The starting design was a 114-residue nanobody modelled against a helix-hairpin-helix domain-containing protein from Selenomonadaceae. All structures and binding effects here are predictions, and they may be mistaken.

Target sequence: IRNHIINFVSRDAMNIKGIGEQNIKALIEAGYIKDIADIFVLKNHRDELIEKGIIGKEKNTDKVLAVIEESKNNEPQRLLTGFGISGIGKAAARELILHFGSIDALAEADLEAITEVRDIGEISSRAIYDYFRDKVNIDIINRLKAQGVNMVLEDTGIVSDILAGKTVVVTGTLPTLSRNDAKSLIEANGGKAAGSVSRKTDYVLAGEAAGSKLTKAQELGIPVIDEAEFLKMIGQ

Starting nanobody: QVQLVESGGGLVQAEGSLRLSCLVSGDSLSRYVAGWYRQAPGKQREFVARIYLAGNTYYADSVRGRFTISKDNSKKTLYLQMGSLQPEDTAVYYCRLWSYGSYWGQGTQVTVSS

This is the structural model for those sequences.
Amino acid sequence: IRNHIINFVSRDAMNIKGIGEQNIKALIEAGYIKDIADIFVLKNHRDELIEKGIIGKEKNTDKVLAVIEESKNNEPQRLLTGFGISGIGKAAARELILHFGSIDALAEADLEAITEVRDIGEISSRAIYDYFRDKVNIDIINRLKAQGVNMVLEDTGIVSDILAGKTVVVTGTLPTLSRNDAKSLIEANGGKAAGSVSRKTDYVLAGEAAGSKLTKAQELGIPVIDEAEFLKMIGQ
Amino acid sequence: QVQLVESGGGLVQAEGSLRLSCLVSGDSLSRYVAGWYRQAPGKQREFVARIYLAGNTYYADSVRGRFTISKDNSKKTLYLQMGSLQPEDTAVYYCRLWSYGSYWGQGTQVTVSS
């Protein structure tokens, strides 16, 4: 039980930071968690957890509870890794989820269908099949669903390809976007955000107090655009 | 290197039907989650439909019941059958393949007149 919960919160699974082995031991001993689904109802015990100091004081306890809530939006292969099925690590979980699209679809799959998944052997296929036919495990899954834990692989990443093949350097202080926001928008539209200006740079996105990068762009004849022009370029 | 080419777009009257195709070259279609996305003028690209390696499908709420995604792995072709088309379905439609990374087509225009 303890090892299953430690695996569930681990970096390769749900990556719930701020809750370590000692916290998990105390939560189990105090009767707050018996399985991985109980993690998502810890918020119902907030005041008791703070009073007993099981996770920490108020600030630290609230931080951990917030991380738990955010983890509900994790990709389902992280959740599958967290189930601790024998032979099913991060890579295998990814392959299974790519193949079936959701925890539910995997749970409904017959043994033959599971065995057809790339790099899933006969022993691992049996372990997966048996896992989803065990009433205890099905109860845990249903309770996770009731808490809103994501079980479906949805698309992530590139929003468009308007900037495909383009390298953009951000410099200076933009009116509304942070530097990180601008980099994220460049990448989401298929572009490459670079840290330095070179002959391969297609645009310099310049804000106020732009320094040597703006000067270098001017020396190399690289187009300089402001935030309004950038947003118009990507259709925002 | 994987390349995706959409076809089948065009002008169609409201309540009409259209079938989009996406031809995949450079790899097997069967290795990827495949999907259709669309981008209307002045809007962000949005999800339309996807099909997973096992063949099960998901749809955006706005198209569920009207659109059908399918694929033919032997022909390396992804399809989108669009029925009961409305002016709000007007957009450039893109196919996408993904697994660890992703590939996009260049898009095909669909215009639905009233």
């Amino acid at each position: 039980i303890r090892n299953h919960i430690i695996n569930f919160v681990s970096r390769d699974a749900m990556n719930i930071k701020g809750i370590g082995e000692q916290n998990i031991k105390a939560l189990i001993e105090a009767g707050y968690i018996k399985d991985i689904a109980d993690i998502f109802v810890l918020k119902n015990h907030r005041d008791e957890l703070i009073e007993k100091g099981i996770i920490g004081k108020e600030k630290n306890t609230d931080k951990v509870l917030a991380v738990i809530e955010e983890s509900k939006n994790n990709e389902p292969q992280r959740l599958l890794t967290g189930f601790g099925i024998s032979g099913i690590g991060k890579a295998a979980a990814r392959e299974l989820i790519l193949h079936f699209g959701s925890i539910d679809a995997l749970a409904e799959a017959d043994l033959e269908a599971i065995t057809e998944v790339r790099d899933i052997g006969e022993i691992s296929s049996r372990a997966i099949y048996d896992y989803f036919r065990d009433k205890v495990n099905i109860d845990i899954i249903n309770r996770l669903k009731a808490q809103g834990v994501n079980m479906v692989l949805e698309d992530t990443g590139i929003v468009s390809d308007i900037l495909a093949g383009k390298t953009v350097v951000v410099t200076g202080t933009l009116p509304t976007l942070s530097r990180n926001d601008a980099k994220s928008l460049i990448e989401a539209n298929g572009g490459k955000a670079a840290g330095s200006v070179s002959r391969k740079t297609d645009y310099v996105l310049a804000g106020e107090a732009a320094g040597s990068k703006l000067t270098k762009a001017q020396e190399l004849g690289i187009p300089v655009i402001d935030e309004a022009e950038f947003l118009k370029m990507i259709g925002q | 290197q994987v390349q995706l080419v959409e076809s089948g777009g065009g002008l169609v009257q409201a309540e009409g039907s259209l079938r989009l195709s996406c031809l995949v070259s450079g790899d097997s279609l069967s290795r990827y989650v495949a999907g259709w996305y669309r981008q209307a003028p002045g809007k962000q690209r949005e999800f339309v439909a996807r099909i997973y390696l096992a063949g099960n499908t998901y749809y955006a709420d706005s198209v569920r019941g009207r659109f059908t995604i399918s694929k033919d792995n032997s022909k390396k072709t992804l399809y989108l059958q669009m029925g009961s088309l409305q002016p709000e379905d007007t957009a450039v439609y893109y196919c996408r393949l993904w697994s660890y990374g992703s590939y996009w087509g260049q898009g095909t225009q669909v215009t639905v007149s009233s």

Residues are numbered sequentially along each chain, not by an antibody scheme. The nanobody sat across a helical stretch of the target and a nearby acidic loop. In CDR2, binder L53 and A54 made backbone hydrogen bonds with target H99, while binder Y52 lay against target F100, G101 and L153. In CDR3, binder S99 and Y100 met target R94. On the loop side, binder Y37, R96 and W98 gathered around target D155, and framework R45 formed a salt bridge with target D161. This design served as the first running best.

The mutant N56R scored below the starting design. Binder N56, in CDR2, had donated a hydrogen bond to the backbone of target F100. With arginine there, the model could not place the nanobody reliably, so there were no new contacts to read. A long, flexible, positive side chain may suit this spot poorly, although that is only an inference. The mutation was dropped.

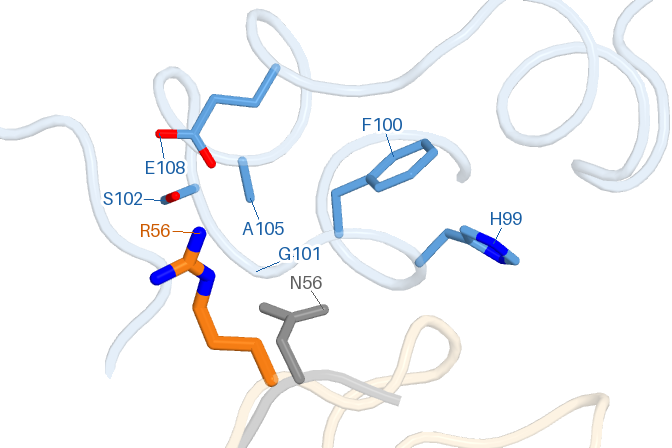
N56R is shown near target F100 and A105, with the old side chain in gray, the new one in orange and target residues in blue. Dashes in these pictures mark polar contacts in a single prediction; the discussion ignores those that don't recur across predictions.

For N56W+R96Y, predicted affinity was higher than for the starting design, and the pair became the running best. The binder's new W56 gave up the hydrogen bond and laid its broad ring against target F100, A105 and E108. In CDR3, Y96 replaced a salt bridge to target D155 with a hydrogen bond and packing against the same residue. Aromatic rings can cover surface while giving up less flexibility than arginine does, which may have helped. However, the pose also shifted, and this comparison could not divide the credit between the mutations.

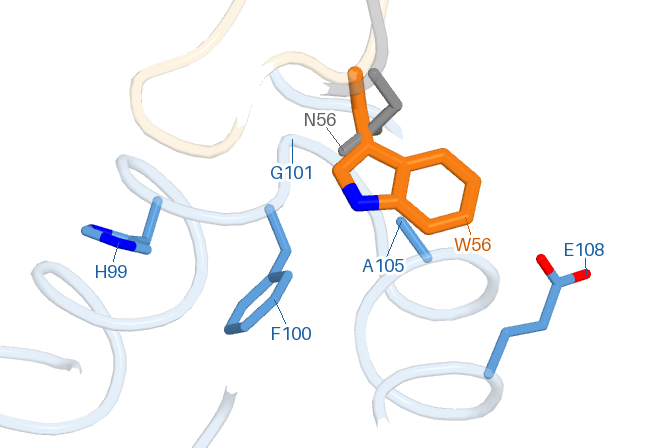
N56W is shown with target F100, A105 and E108.

L53H+W56N was much less likely to bind than the running best, by the model, and was discarded. Binder L53 had rested on target L98 and H99, and W56 on target F100, A105 and E108. The mutant had no dependable pose. Both mutations put more polar groups where greasy ones had been, so lost hydrophobic contact is a plausible cause, but they were not separated here.

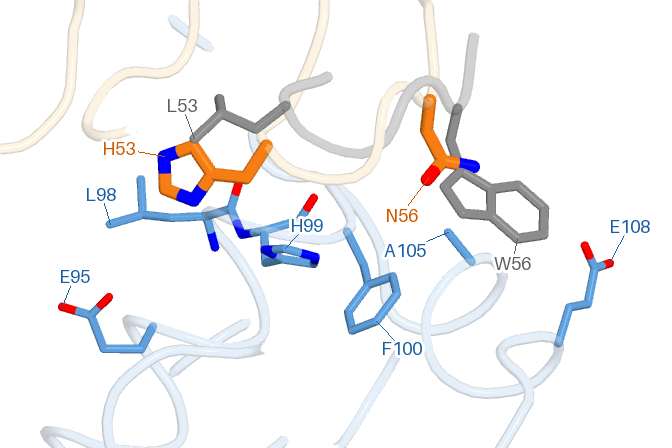
L53H+W56N is shown with target L98, H99, F100 and A105.

The calculation strongly disfavored R50G+G101A, and neither mutation was kept. In the running best, binder R50 of CDR2 hydrogen-bonded to the backbone of target L153, lay along E154 and formed a salt bridge with D155. Binder G101, in CDR3, made no consistent contact. The mutant's placement was uncertain. Glycine removes all that arginine offered the acidic loop, making R50G the obvious suspect, but alanine at 101 could also have distorted CDR3.

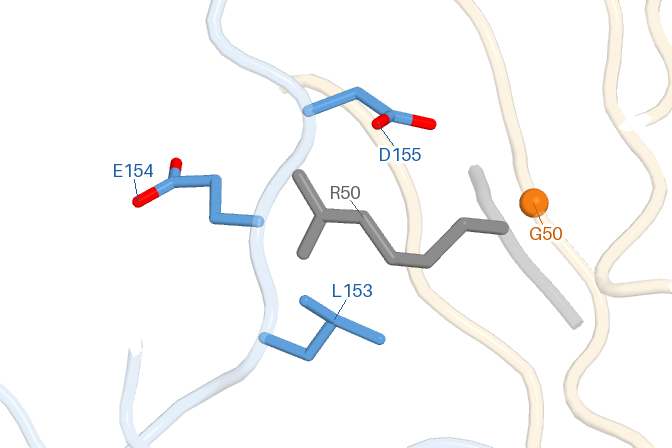
R50G is shown beside target L153, E154 and D155.

Y52F scored far below the running best and was set aside. Binder Y52 had packed against target F100, G101 and L153 while hydrogen-bonding to the L153 backbone. Phenylalanine keeps the ring and lacks only the hydroxyl, yet the model no longer settled on a pose. This suggests that the hydroxyl was an anchor, tying the target's loop to a ring already seated on the neighboring surface.

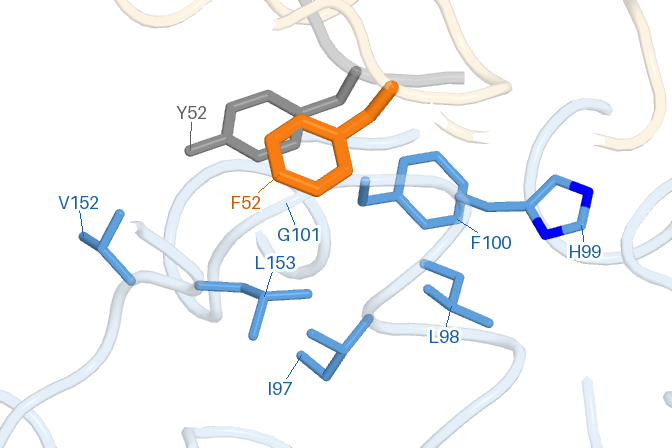
Y52F is shown with target F100, G101 and L153.

A54G was much more likely to bind, by the model, and it became the running best. Binder A54 had made a backbone hydrogen bond with target H99 and pressed against H99 and F100. G54 kept the bond without that packing. Elsewhere, binder Y100 gained a hydrogen bond to target R94, while binder L53 lost its packing on H99 and W56 lost its contact with E108. The contacts alone hardly explain so large a gain. Perhaps even a methyl group crowded this close approach, or glycine let the CDR2 turn take a more comfortable shape.

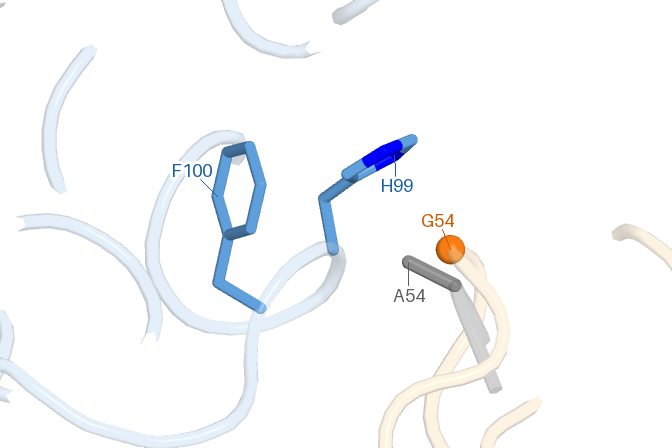
A54G is shown against target H99 and F100.

G55A left predicted affinity about the same, so the running best stood. Glycine and alanine at this CDR2 position both only grazed target H99. Farther away, binder Y96 gained packing on target I158 and lost its hydrogen bond to D155, and binder Y100 lost contact with target R94. Unlike its neighbor at 54, position 55 seemed indifferent to a methyl group, probably because it lay at the edge of the interface.

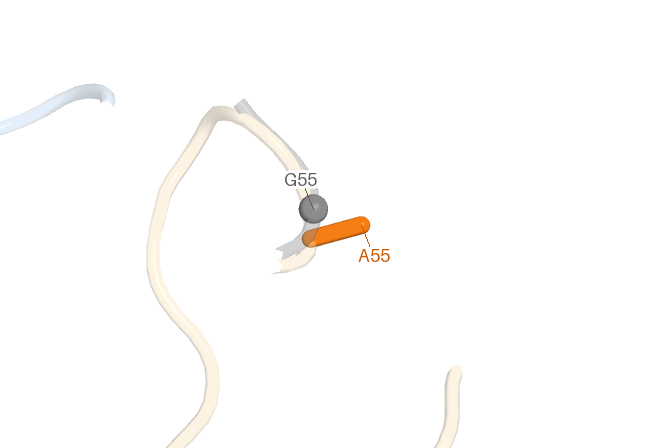
G55A is shown alone, as no target residue is close enough to be drawn.

W98R was disfavored by the calculation and was not carried forward. Binder W98, in CDR3, had spread across target L153, E154 and D155. The arginine still touched L153, formed a salt bridge with target E75 and hydrogen-bonded to the E154 backbone. Binder V2 and Y103 also picked up contacts with target N180. The new polar contacts evidently did not make up for the broad ring. Exposed salt bridges compete with water and are often worth less than they appear.

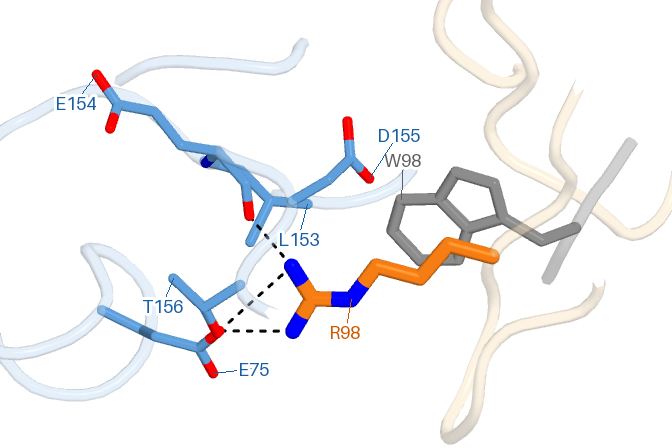
W98R is shown with target E75, L153, E154 and D155.

Y58V scored level with the running best and was not adopted. Binder Y58, in CDR2, had leaned on target V152, whereas the shorter valine made no lasting contact. The pose shifted: binder S99 gained packing on target L98, binder Y100 traded target R94 for a hydrogen bond to E95, and binder Y96 lost its hydrogen bond to D155. The V152 contact therefore looked dispensable, or else the rearrangement compensated for it.

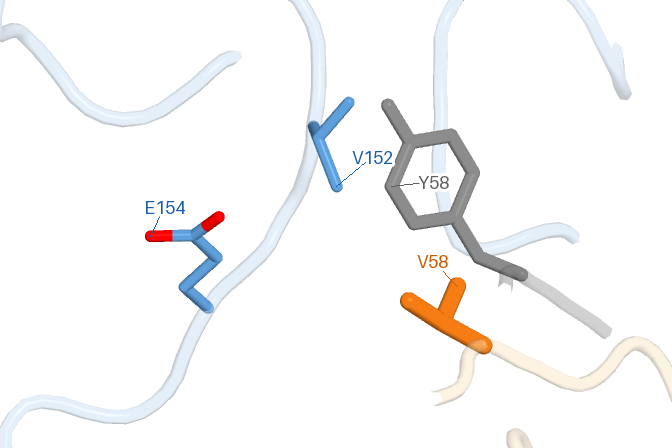
Y58V is shown near target V152 and E154.

Predicted affinity was far lower for Y52L+G54K, which was discarded. No reliable pose remained to compare with the old one, in which binder Y52 gripped target F100, G101 and L153 and binder G54 bonded to the H99 backbone. Leucine lacks both ring and hydroxyl, and lysine adds a long, charged chain where glycine had been favored over alanine. Either could have been enough.

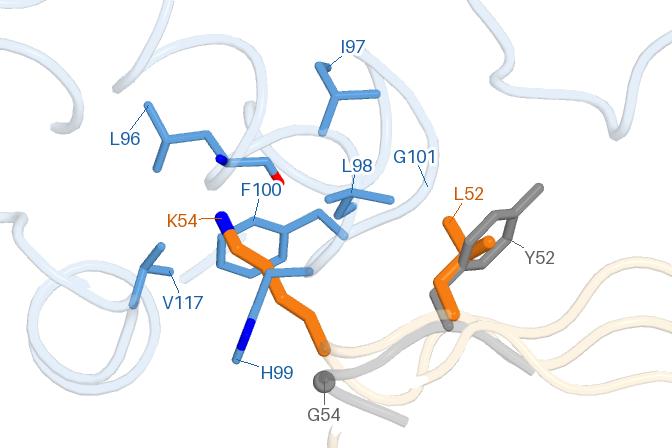
Y52L+G54K is shown laid onto the earlier design's pose, near target H99, F100 and G101.

G54S was also strongly disfavored by the calculation, and glycine stayed. Serine could in principle make the same backbone hydrogen bond to target H99, but the model found no convincing placement. With no second mutation to blame, this strengthened the inference that binder position 54 has little room for a side chain or needs glycine's backbone freedom.

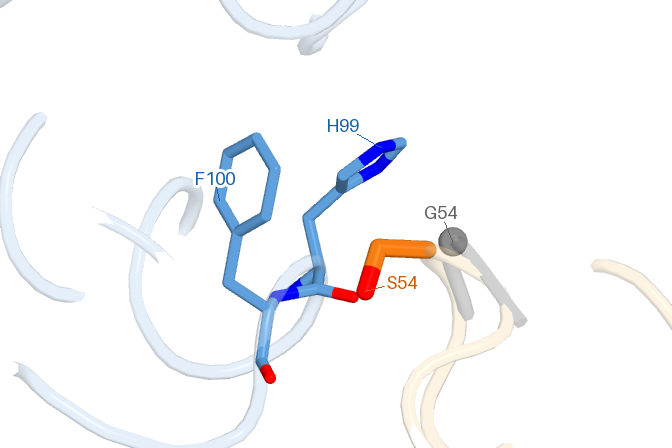
G54S is shown laid onto the earlier design's pose, beside target H99 and F100.

Y100E scored above the running best and replaced it. Binder Y100, in CDR3, had packed on target R94 and hydrogen-bonded to it. The glutamate formed a salt bridge with that arginine instead. Charge pairing probably helped here because it upgraded an existing contact, one that had come and gone among the tyrosine-bearing mutants, while the backbone of binder S99 held the same target residue.

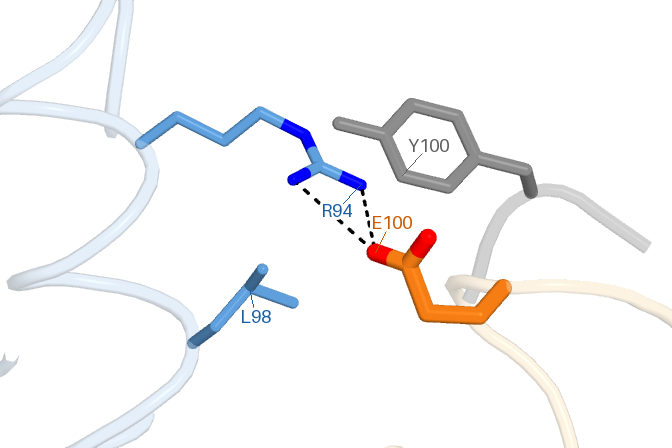
Y100E is shown with target R94 and L98, with the old binder laid onto the new pose.

Y52L+L53N was much less likely to bind, by the model, and was dropped. Binder Y52 had been bridging target F100, G101 and L153, and binder L53 now both packed on target L98 and made a backbone hydrogen bond with it. The mutant could not be placed with confidence. Losing the tyrosine may have sufficed, given Y52F, so the cost of a polar asparagine at 53 remained unknown.

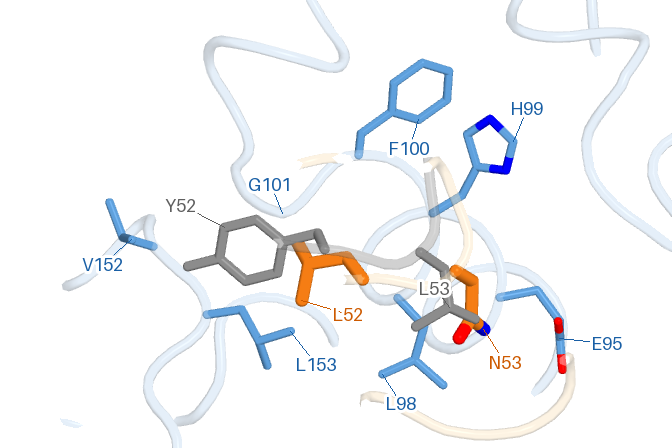
Y52L+L53N is shown with target L98, F100, G101 and L153.

W56N made little difference to predicted affinity, and tryptophan was retained. Binder W56 had covered target F100 and A105, while asparagine restored the original hydrogen bond to the F100 backbone. Binder S99 gained packing on target L98, but binder Y37 lost its packing on target D155 and binder R50 lost its salt bridge there. Position 56 thus appeared to accept either kind of contact. In hindsight, this points toward R96Y in the earlier gain and L53H in the earlier loss, although those pairs were tested in different backgrounds.

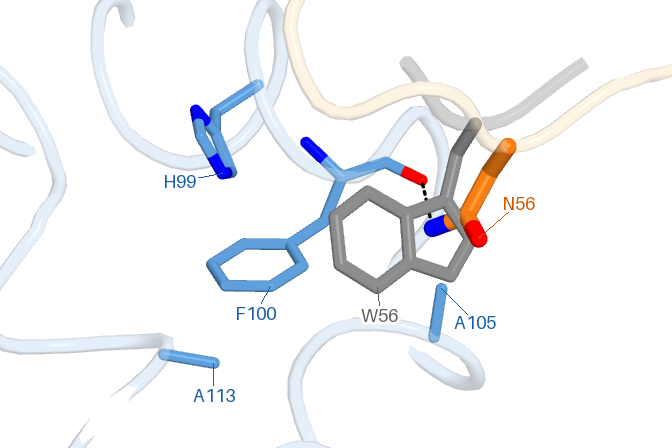
W56N is shown with target F100 and A105.

The best design overall carried A54G+N56W+R96Y+Y100E. It scored far above the starting design, and its interface was predicted with confidence.

Final nanobody: QVQLVESGGGLVQAEGSLRLSCLVSGDSLSRYVAGWYRQAPGKQREFVARIYLGGWTYYADSVRGRFTISKDNSKKTLYLQMGSLQPEDTAVYYCYLWSEGSYWGQGTQVTVSS

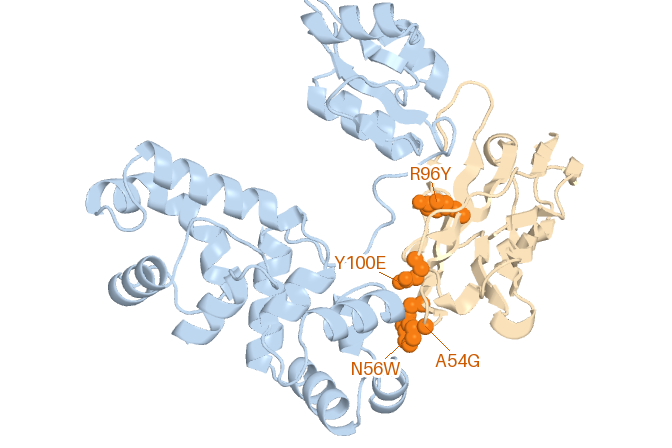
The final complex is shown with the target in pale blue, the binder in pale orange and the side chains that differ from the start as orange spheres.

For this target, the predictions favor a CDR2 that meets the backbone of target L98 and H99 closely, with glycine at binder 54 and tyrosine, hydroxyl included, at 52. Leucine at binder 53 is worth keeping, though it was never changed alone. Against the target's L153 to D155 loop, they favor tryptophan at binder 98, with tyrosine at 96 and arginine at 50 supported only by paired mutations, and framework Y37 alongside. Opposite target R94, they favor glutamate at binder 100. Binder positions 55 and 58 tolerated the changes tried, and 56 took tryptophan or asparagine. The predictions argue against adding a side chain at 54, replacing Y52, or putting arginine at 56 or 98.